# Fitting a helical minibinder to a Lachnellula RNase III domain-containing protein

A tryptophan, with its broad aromatic ring, stands out on a helix of the target, an RNase III domain-containing protein from Lachnellula. The mostly helical surface around it mixes hydrophobic and polar side chains.

The target sequence, possibly one domain of the protein: MMVKSKAVVVPEVEKIMNYRCKNPELCWEALQGKQPGKYPEGNKRLAMLGDKTMAHAQLKKWYVSGLNTEAGSQIVSSLGANWHLTMRGKQLGLDRLINPGPAQKGLVSDFLVADTMEALVGAVEMDGATKEELEEVMERLGVL

The starting minibinder, 64 residues long: NEEEEEERKEYIREIKSAIKNAKRFAKIVINMIKEGKPEKSIKTAADGLKRQLEAIEFFLEKLK

Computed backbone of the complex, before any changes:
């Protein structure tokens, strides 16, 4: 798959999330694999943030449910697992929207799909989304 | 080869874990229904069960 431009992919991701980025550069960053220049680690910084944002929201939902801590631990673990994030990301078509970086010859790894799911959550949070908007994005991505 | 064999062992471990967790969530759902818990709480447990079944399917596909 050829690399698509920011002007093409950002609106497509915004439709998936039903969220319009105030700073589309954040959404663009979330779609980047490792590459020289502006994104040397790709989207990993945003993914690191998004992982914690997701876990926090998942735990709040679990807390309200009244389920015990063993169940809560399993819910958070499964929602954030690489296999789950990869599966949801591919179902959403994100693998076609990711820029994997020059070393990958256009291939998007499962790990990059999973990282991108987390990075999108991180991007929306850094974009200044409200708590409700952020939760709605996570619901639409299938991670809440 | 040795790397492939280790990957298959990992997929099998994931399937076994998911089966164990699916049994746990199924019991939770049944007990919550008996106890008359709120529908939203029951749904949260049922979603946990659903994800474990999805994990099983995912890792079985990897073994093909």

All structures and binding effects here are predicted by computation, not measured. The binder's first helix meets target residues from L67 to I75, while its second runs from the target's S65 to the tryptophan, W83, and nearby D110. Each trial mutates the running best, initially the starting binder, and is compared with it.

## Trial 1: A55W

The binder's small A55 rests against the target's W83. What happens when A55W gives it a tryptophan of its own?

The design ranks far lower. No reliable binding arrangement emerges, perhaps because a wide, rigid ring cannot fit where a methyl group sat.

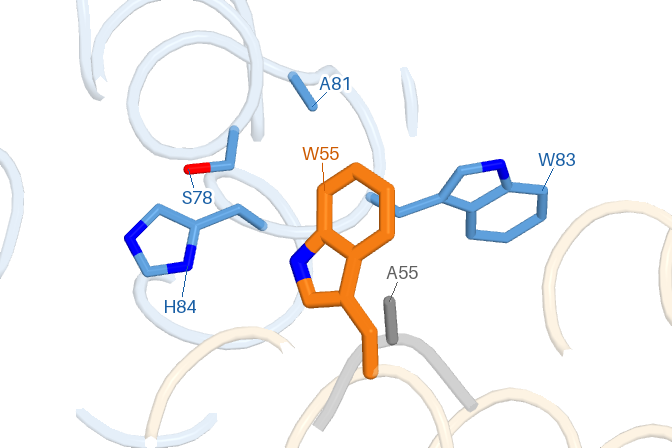
A55W near target S78, A81, W83 and H84, with the old side chain in gray, the new one in orange and target residues in blue. Only one of the repeated predictions is pictured each time, with dashes for its possible hydrogen bonds; only those that persist from model to model count as bonds in the text.

## Trial 2: F25E/E54Q

Binder F25 lies against target A71, Q74 and I75, while binder E54 touches W83 and M87 and forms a salt bridge with R88. How does F25E/E54Q fare?

The pair is predicted to impair binding severely, leaving the binder's placement uncertain. Putting a charge on a largely nonpolar patch could be costly, as could neutralizing the glutamate, but their effects cannot be separated.

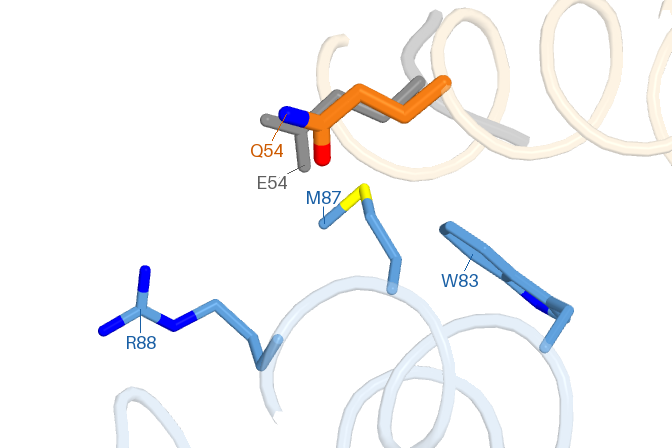
E54Q beside target W83, M87 and R88.

## Trial 3: R51E/K62M

The binder's R51 hydrogen-bonds to target S78 and leans on L79 and H84, and its K62 pairs with target D110. What does R51E/K62M do?

It ranks far below the running best, with no dependable model of the complex. Both mutations remove a positive charge and a hydrogen-bond donor, so either may deprive the target of a polar partner.

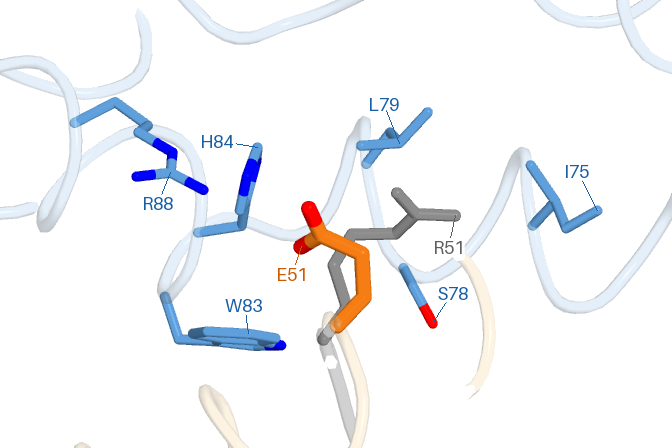
R51E among target S78, L79, W83 and H84.

## Trial 4: A45I

On the binder's second helix, A45 touches the target's L67. What follows when A45I enlarges this side chain?

Predicted binding suffers greatly, and the new contacts cannot be assigned. Although isoleucine suits leucine chemically, its branch next to the backbone may need more room than this spot offers.

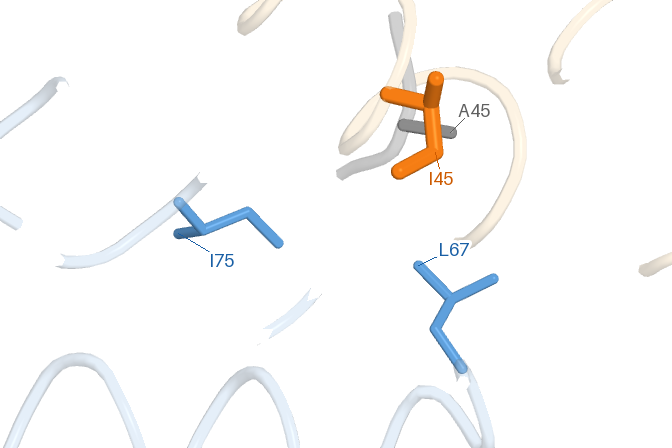
A45I next to target L67 and I75.

## Trial 5: N21D

Binder N21 sits against target Q74 and hydrogen-bonds to it. How does N21D, similar in shape but negatively charged, compare?

It ranks lower. The aspartate keeps both the contact and the hydrogen bond with Q74, so the contacts do not explain the drop. One possibility is the greater cost of stripping water from a charged group.

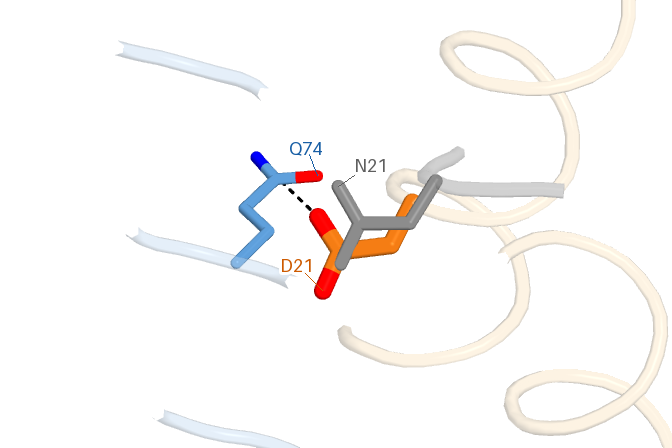
N21D with target Q74.

## Trial 6: S41Y/T44L

The binder's S41 touches target S65 and hydrogen-bonds to its backbone, while binder T44 meets S65 and L67. What is the effect of S41Y/T44L?

The ranking hardly moves, and the pair is not kept. The tyrosine bonds to the backbone of target V64 and contacts V64 and S65, and the leucine reaches L67 and I75. Meanwhile, binder F25 loses target A71 and binder A45 loses target L67, so gains and losses may cancel.

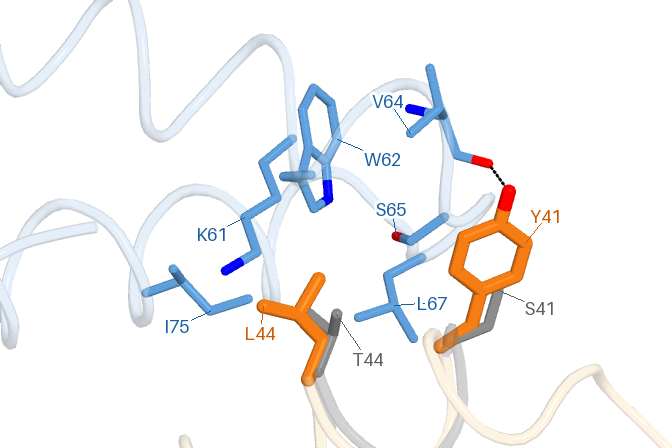
S41Y/T44L near target V64, S65, L67 and I75.

## Trial 7: R51H/E54L

Binder R51 engages target S78, L79 and H84, and a helical turn away, binder E54 engages W83, M87 and R88. Where does R51H/E54L rank?

Far lower, and the binder finds no convincing position. Histidine lacks arginine's reach and leucine cannot form a salt bridge, so either or both could be responsible.

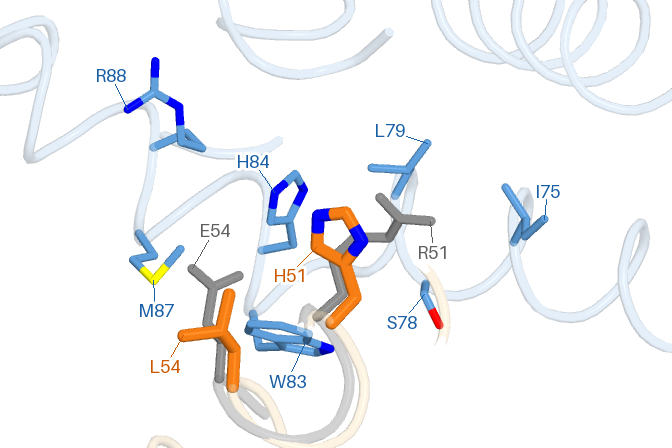
R51H/E54L facing target S78, L79, W83, H84, M87 and R88.

## Trial 8: E54Y

What if E54Y alone replaces the binder glutamate that lies along target W83 and M87 and pairs with R88?

This mutation is predicted to impair binding sharply. The complex is too uncertain to inspect, but tyrosine removes a negative charge near the target's arginine and adds a bulky ring that may crowd the site.

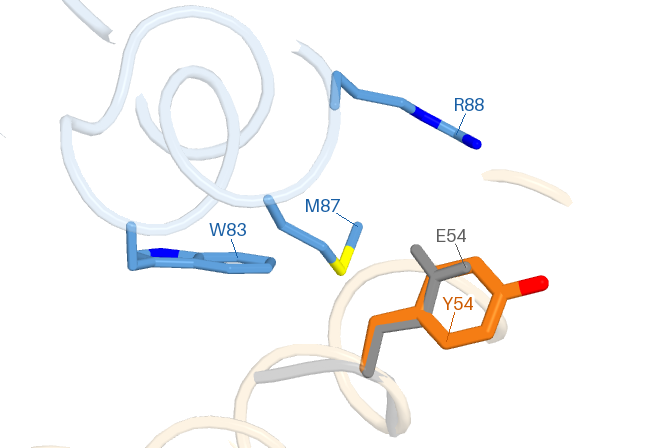
E54Y with target W83, M87 and R88.

## Trial 9: F58M

The ring of binder F58 rests on target W83. How does the flexible, still hydrophobic side chain of F58M compare?

The variant ranks much lower and yields no trustworthy interface. A plausible reading is that the target's tryptophan favors a broad, flat neighbor here, which methionine cannot supply.

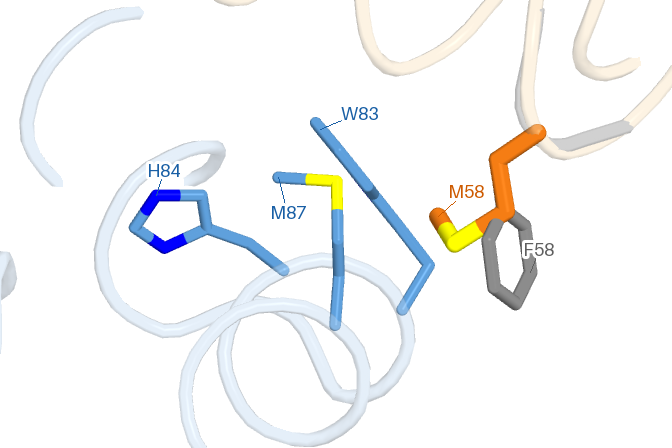
F58M, overlaid on the earlier design's pose, with target W83, H84 and M87.

## Trial 10: M32I

From the binder's first helix, M32 contacts target L67. What changes with the branched side chain of M32I?

Predicted binding stays about the same, so methionine remains. Isoleucine also touches L67, suggesting some freedom in shape here. Elsewhere, the salt bridge from binder E54 to target R88 disappears, a hint that this bridge alone may not explain the sensitivity of position 54.

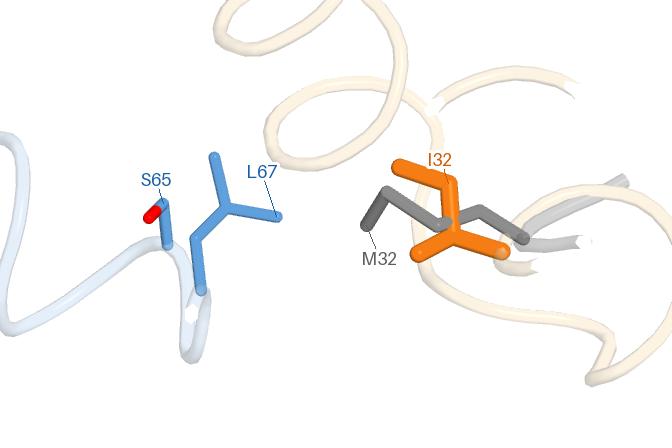
M32I near target S65 and L67.

## Trial 11: I28F

Binder I28 only grazes the target's L67 and A71. What comes of placing a ring there with I28F?

The design ranks roughly level with the running best and is set aside. Phenylalanine does settle against target L67, N68 and A71, but the added contact brings no evident benefit.

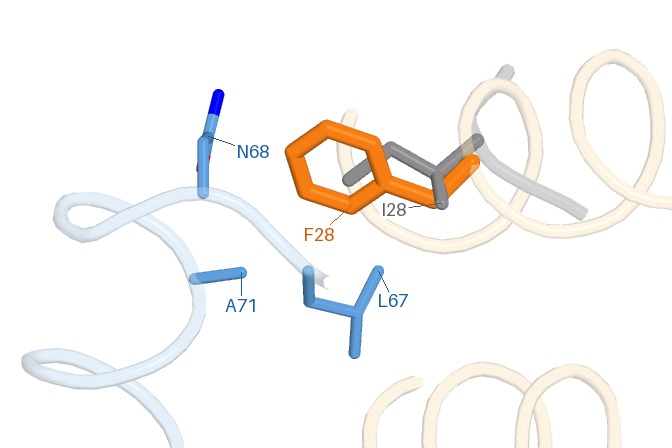
I28F beside target L67, N68 and A71.

## Trial 12: A55R

Binder A55 offers target W83 just a methyl group. How does the long, charged side chain of A55R fare?

It ranks higher and becomes the running best. Arginine contacts the same W83, so no new partner explains the gain. Its slender chain may lie along the ring while its charged tip stays in water or makes a cation–π interaction with the aromatic face.

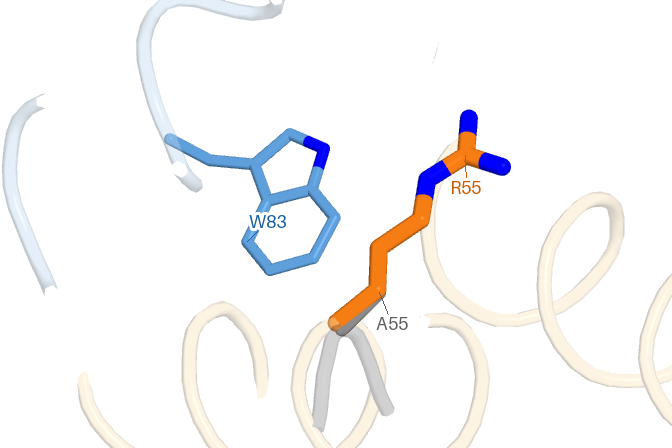
A55R against target W83.

## Trial 13: R55L

The binder now meets target W83 with R55. What happens when R55L makes this position purely hydrophobic?

A large loss of binding is predicted, and no clear docking arrangement survives. Since alanine is tolerated and tryptophan is not, leucine may likewise place too much bulk near the backbone. Arginine stays.

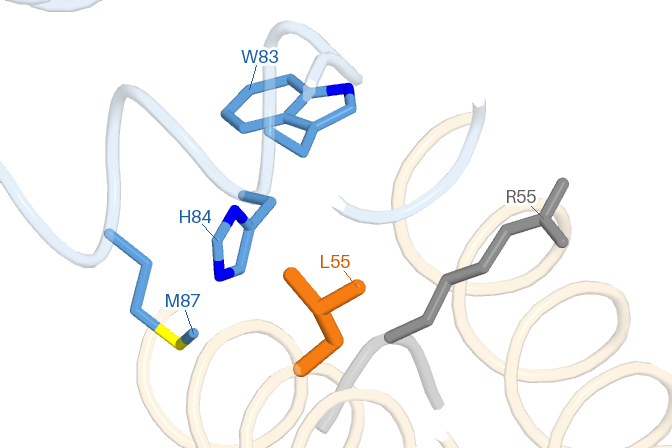
R55L near target W83, H84 and M87.

## Trial 14: S41N

Binder S41 contacts target S65 and forms a hydrogen bond with its backbone. What does S41N change?

The rank is essentially unchanged, and serine is retained. Asparagine still touches S65 but lacks the hydrogen bond, which suggests that this bond contributes little.

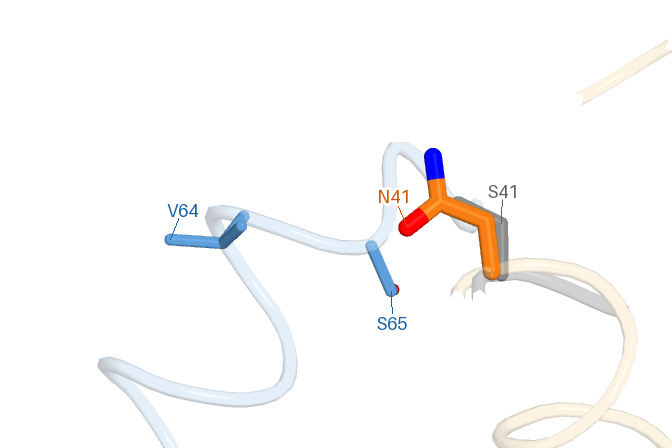
S41N alongside target V64 and S65.

## Trial 15: F58W

In the running best, binder F58 touches target W83 and T86. How does the larger ring system of F58W compare?

The mutation is predicted to improve binding and is carried forward with A55R. The new tryptophan keeps both partners and also reaches target M87. Together with the methionine result, this points to a preference for a broad aromatic surface at binder position 58.

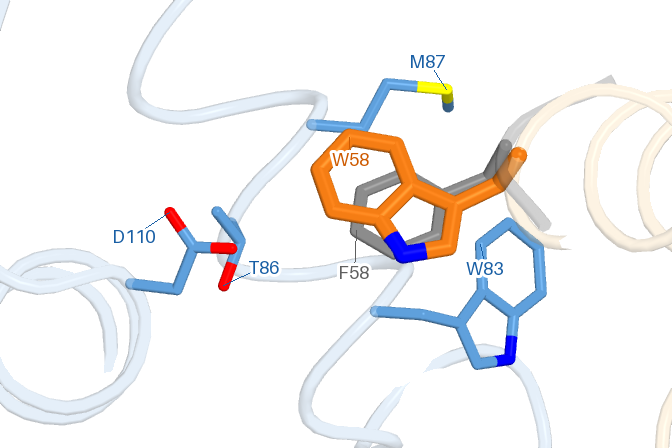
F58W with target W83, T86, M87 and D110.

## Trial 16: R55I

With W58 now in the binder, its R55 still lies against target W83. Where does R55I rank?

It falls far below the running best, and its contacts cannot be modelled with confidence. Isoleucine branches right beside the backbone, consistent with the idea that this position accepts small or slender side chains but not bulky hydrophobic ones.

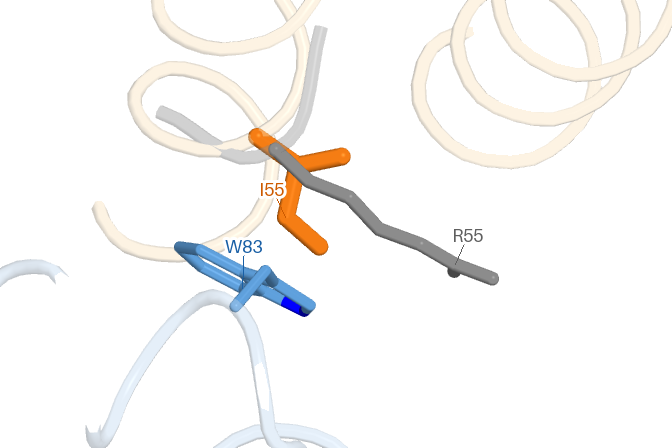
R55I next to target W83.

## Trial 17: R24M/T44V

Binder R24 touches target E70 and forms a salt bridge with it, while binder T44 meets S65 and L67. What happens when R24M/T44V makes both nonpolar?

The design ranks higher, and both mutations join the running best. Methionine gives up the salt bridge but lies across target E70, A71 and Q74, and valine contacts target K61 and S65. Binder Q52 takes over from binder R51 in hydrogen-bonding to target S78, and binder A45 parts from target L67. Better nonpolar packing may underlie the gain, though neither mutation can be credited alone.

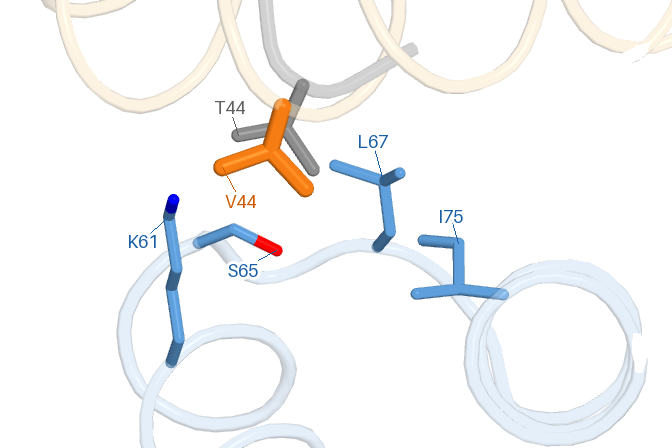
T44V among target K61, S65, L67 and I75.

## Trial 18: R51H

Binder R51 now rests against target L79 and H84. What does R51H do on its own?

It is predicted to impair binding, so arginine remains. Histidine keeps L79 but loses H84, suggesting that arginine's reach matters even without its hydrogen bond to target S78. Its charge may also contribute.

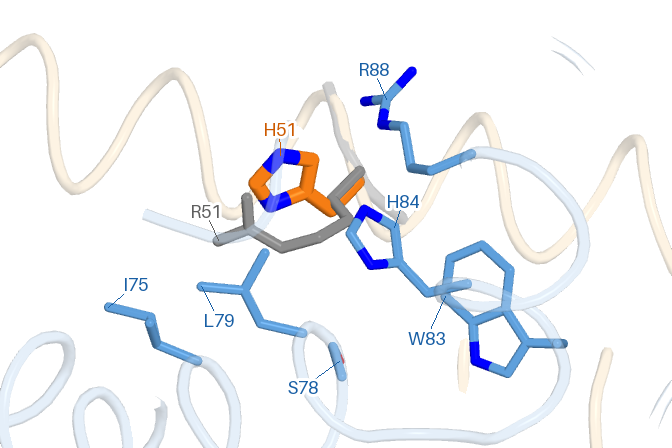
R51H near target S78, L79, W83 and H84.

## Trial 19: M32Y

Binder M32 still touches target L67. How does M32Y, which brings a ring and a hydroxyl group, fare?

It ranks about the same and is not adopted. Tyrosine keeps the L67 contact and hydrogen-bonds to the backbone of target G66, while binder I28 also settles against L67. As with isoleucine, simply covering that leucine may be enough.

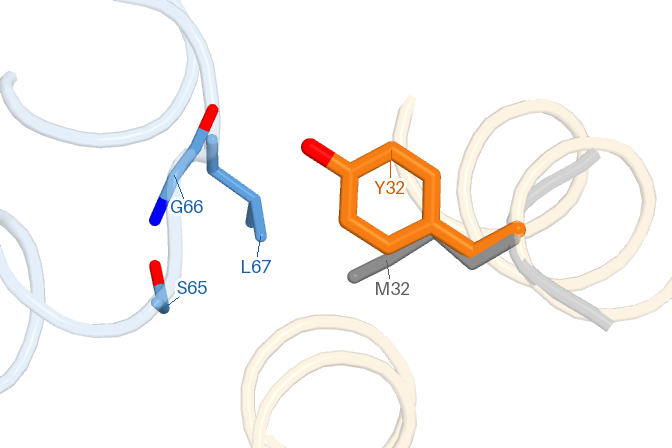
M32Y beside target S65, G66 and L67.

## The final design

The best design overall carries R24M/T44V/A55R/F58W. It ranks far higher than the start, and its interface is predicted with confidence.

Its sequence: NEEEEEERKEYIREIKSAIKNAKMFAKIVINMIKEGKPEKSIKVAADGLKRQLERIEWFLEKLK

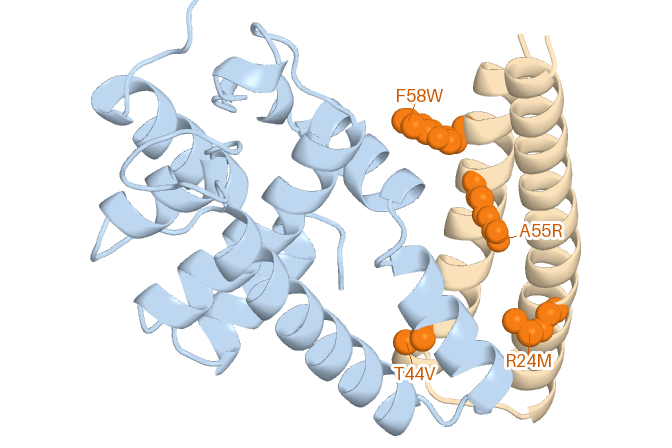
The whole final complex, with the target in pale blue, the binder in pale orange and the side chains that differ from the start as orange spheres.

## What this target wants from a binder

The predictions favor a carefully shaped cluster around the target's W83. Binder position 58 does best with a broad aromatic side chain: tryptophan ranks above phenylalanine, and methionine far below. Position 55 prefers arginine and tolerates alanine, but not tryptophan, leucine or isoleucine. Nearby, the predictions favor keeping the long R51 against target L79 and H84, and E54 beside target M87 and R88.

Toward the other end of the site, they favor a small alanine over isoleucine at binder position 45, neutral asparagine over aspartate at 21, and nonpolar M24 and V44 as a pair. The binder also retains F25 against target A71, Q74 and I75, F59 against W83, and K62 paired with D110, although no trial isolates their contributions.

The mutations tried at binder positions 28, 32 and 41 leave predicted binding much the same, even when they add contacts. The models respond more to side-chain shape around the target's tryptophan, where greater hydrophobicity alone is no guide to a better fit.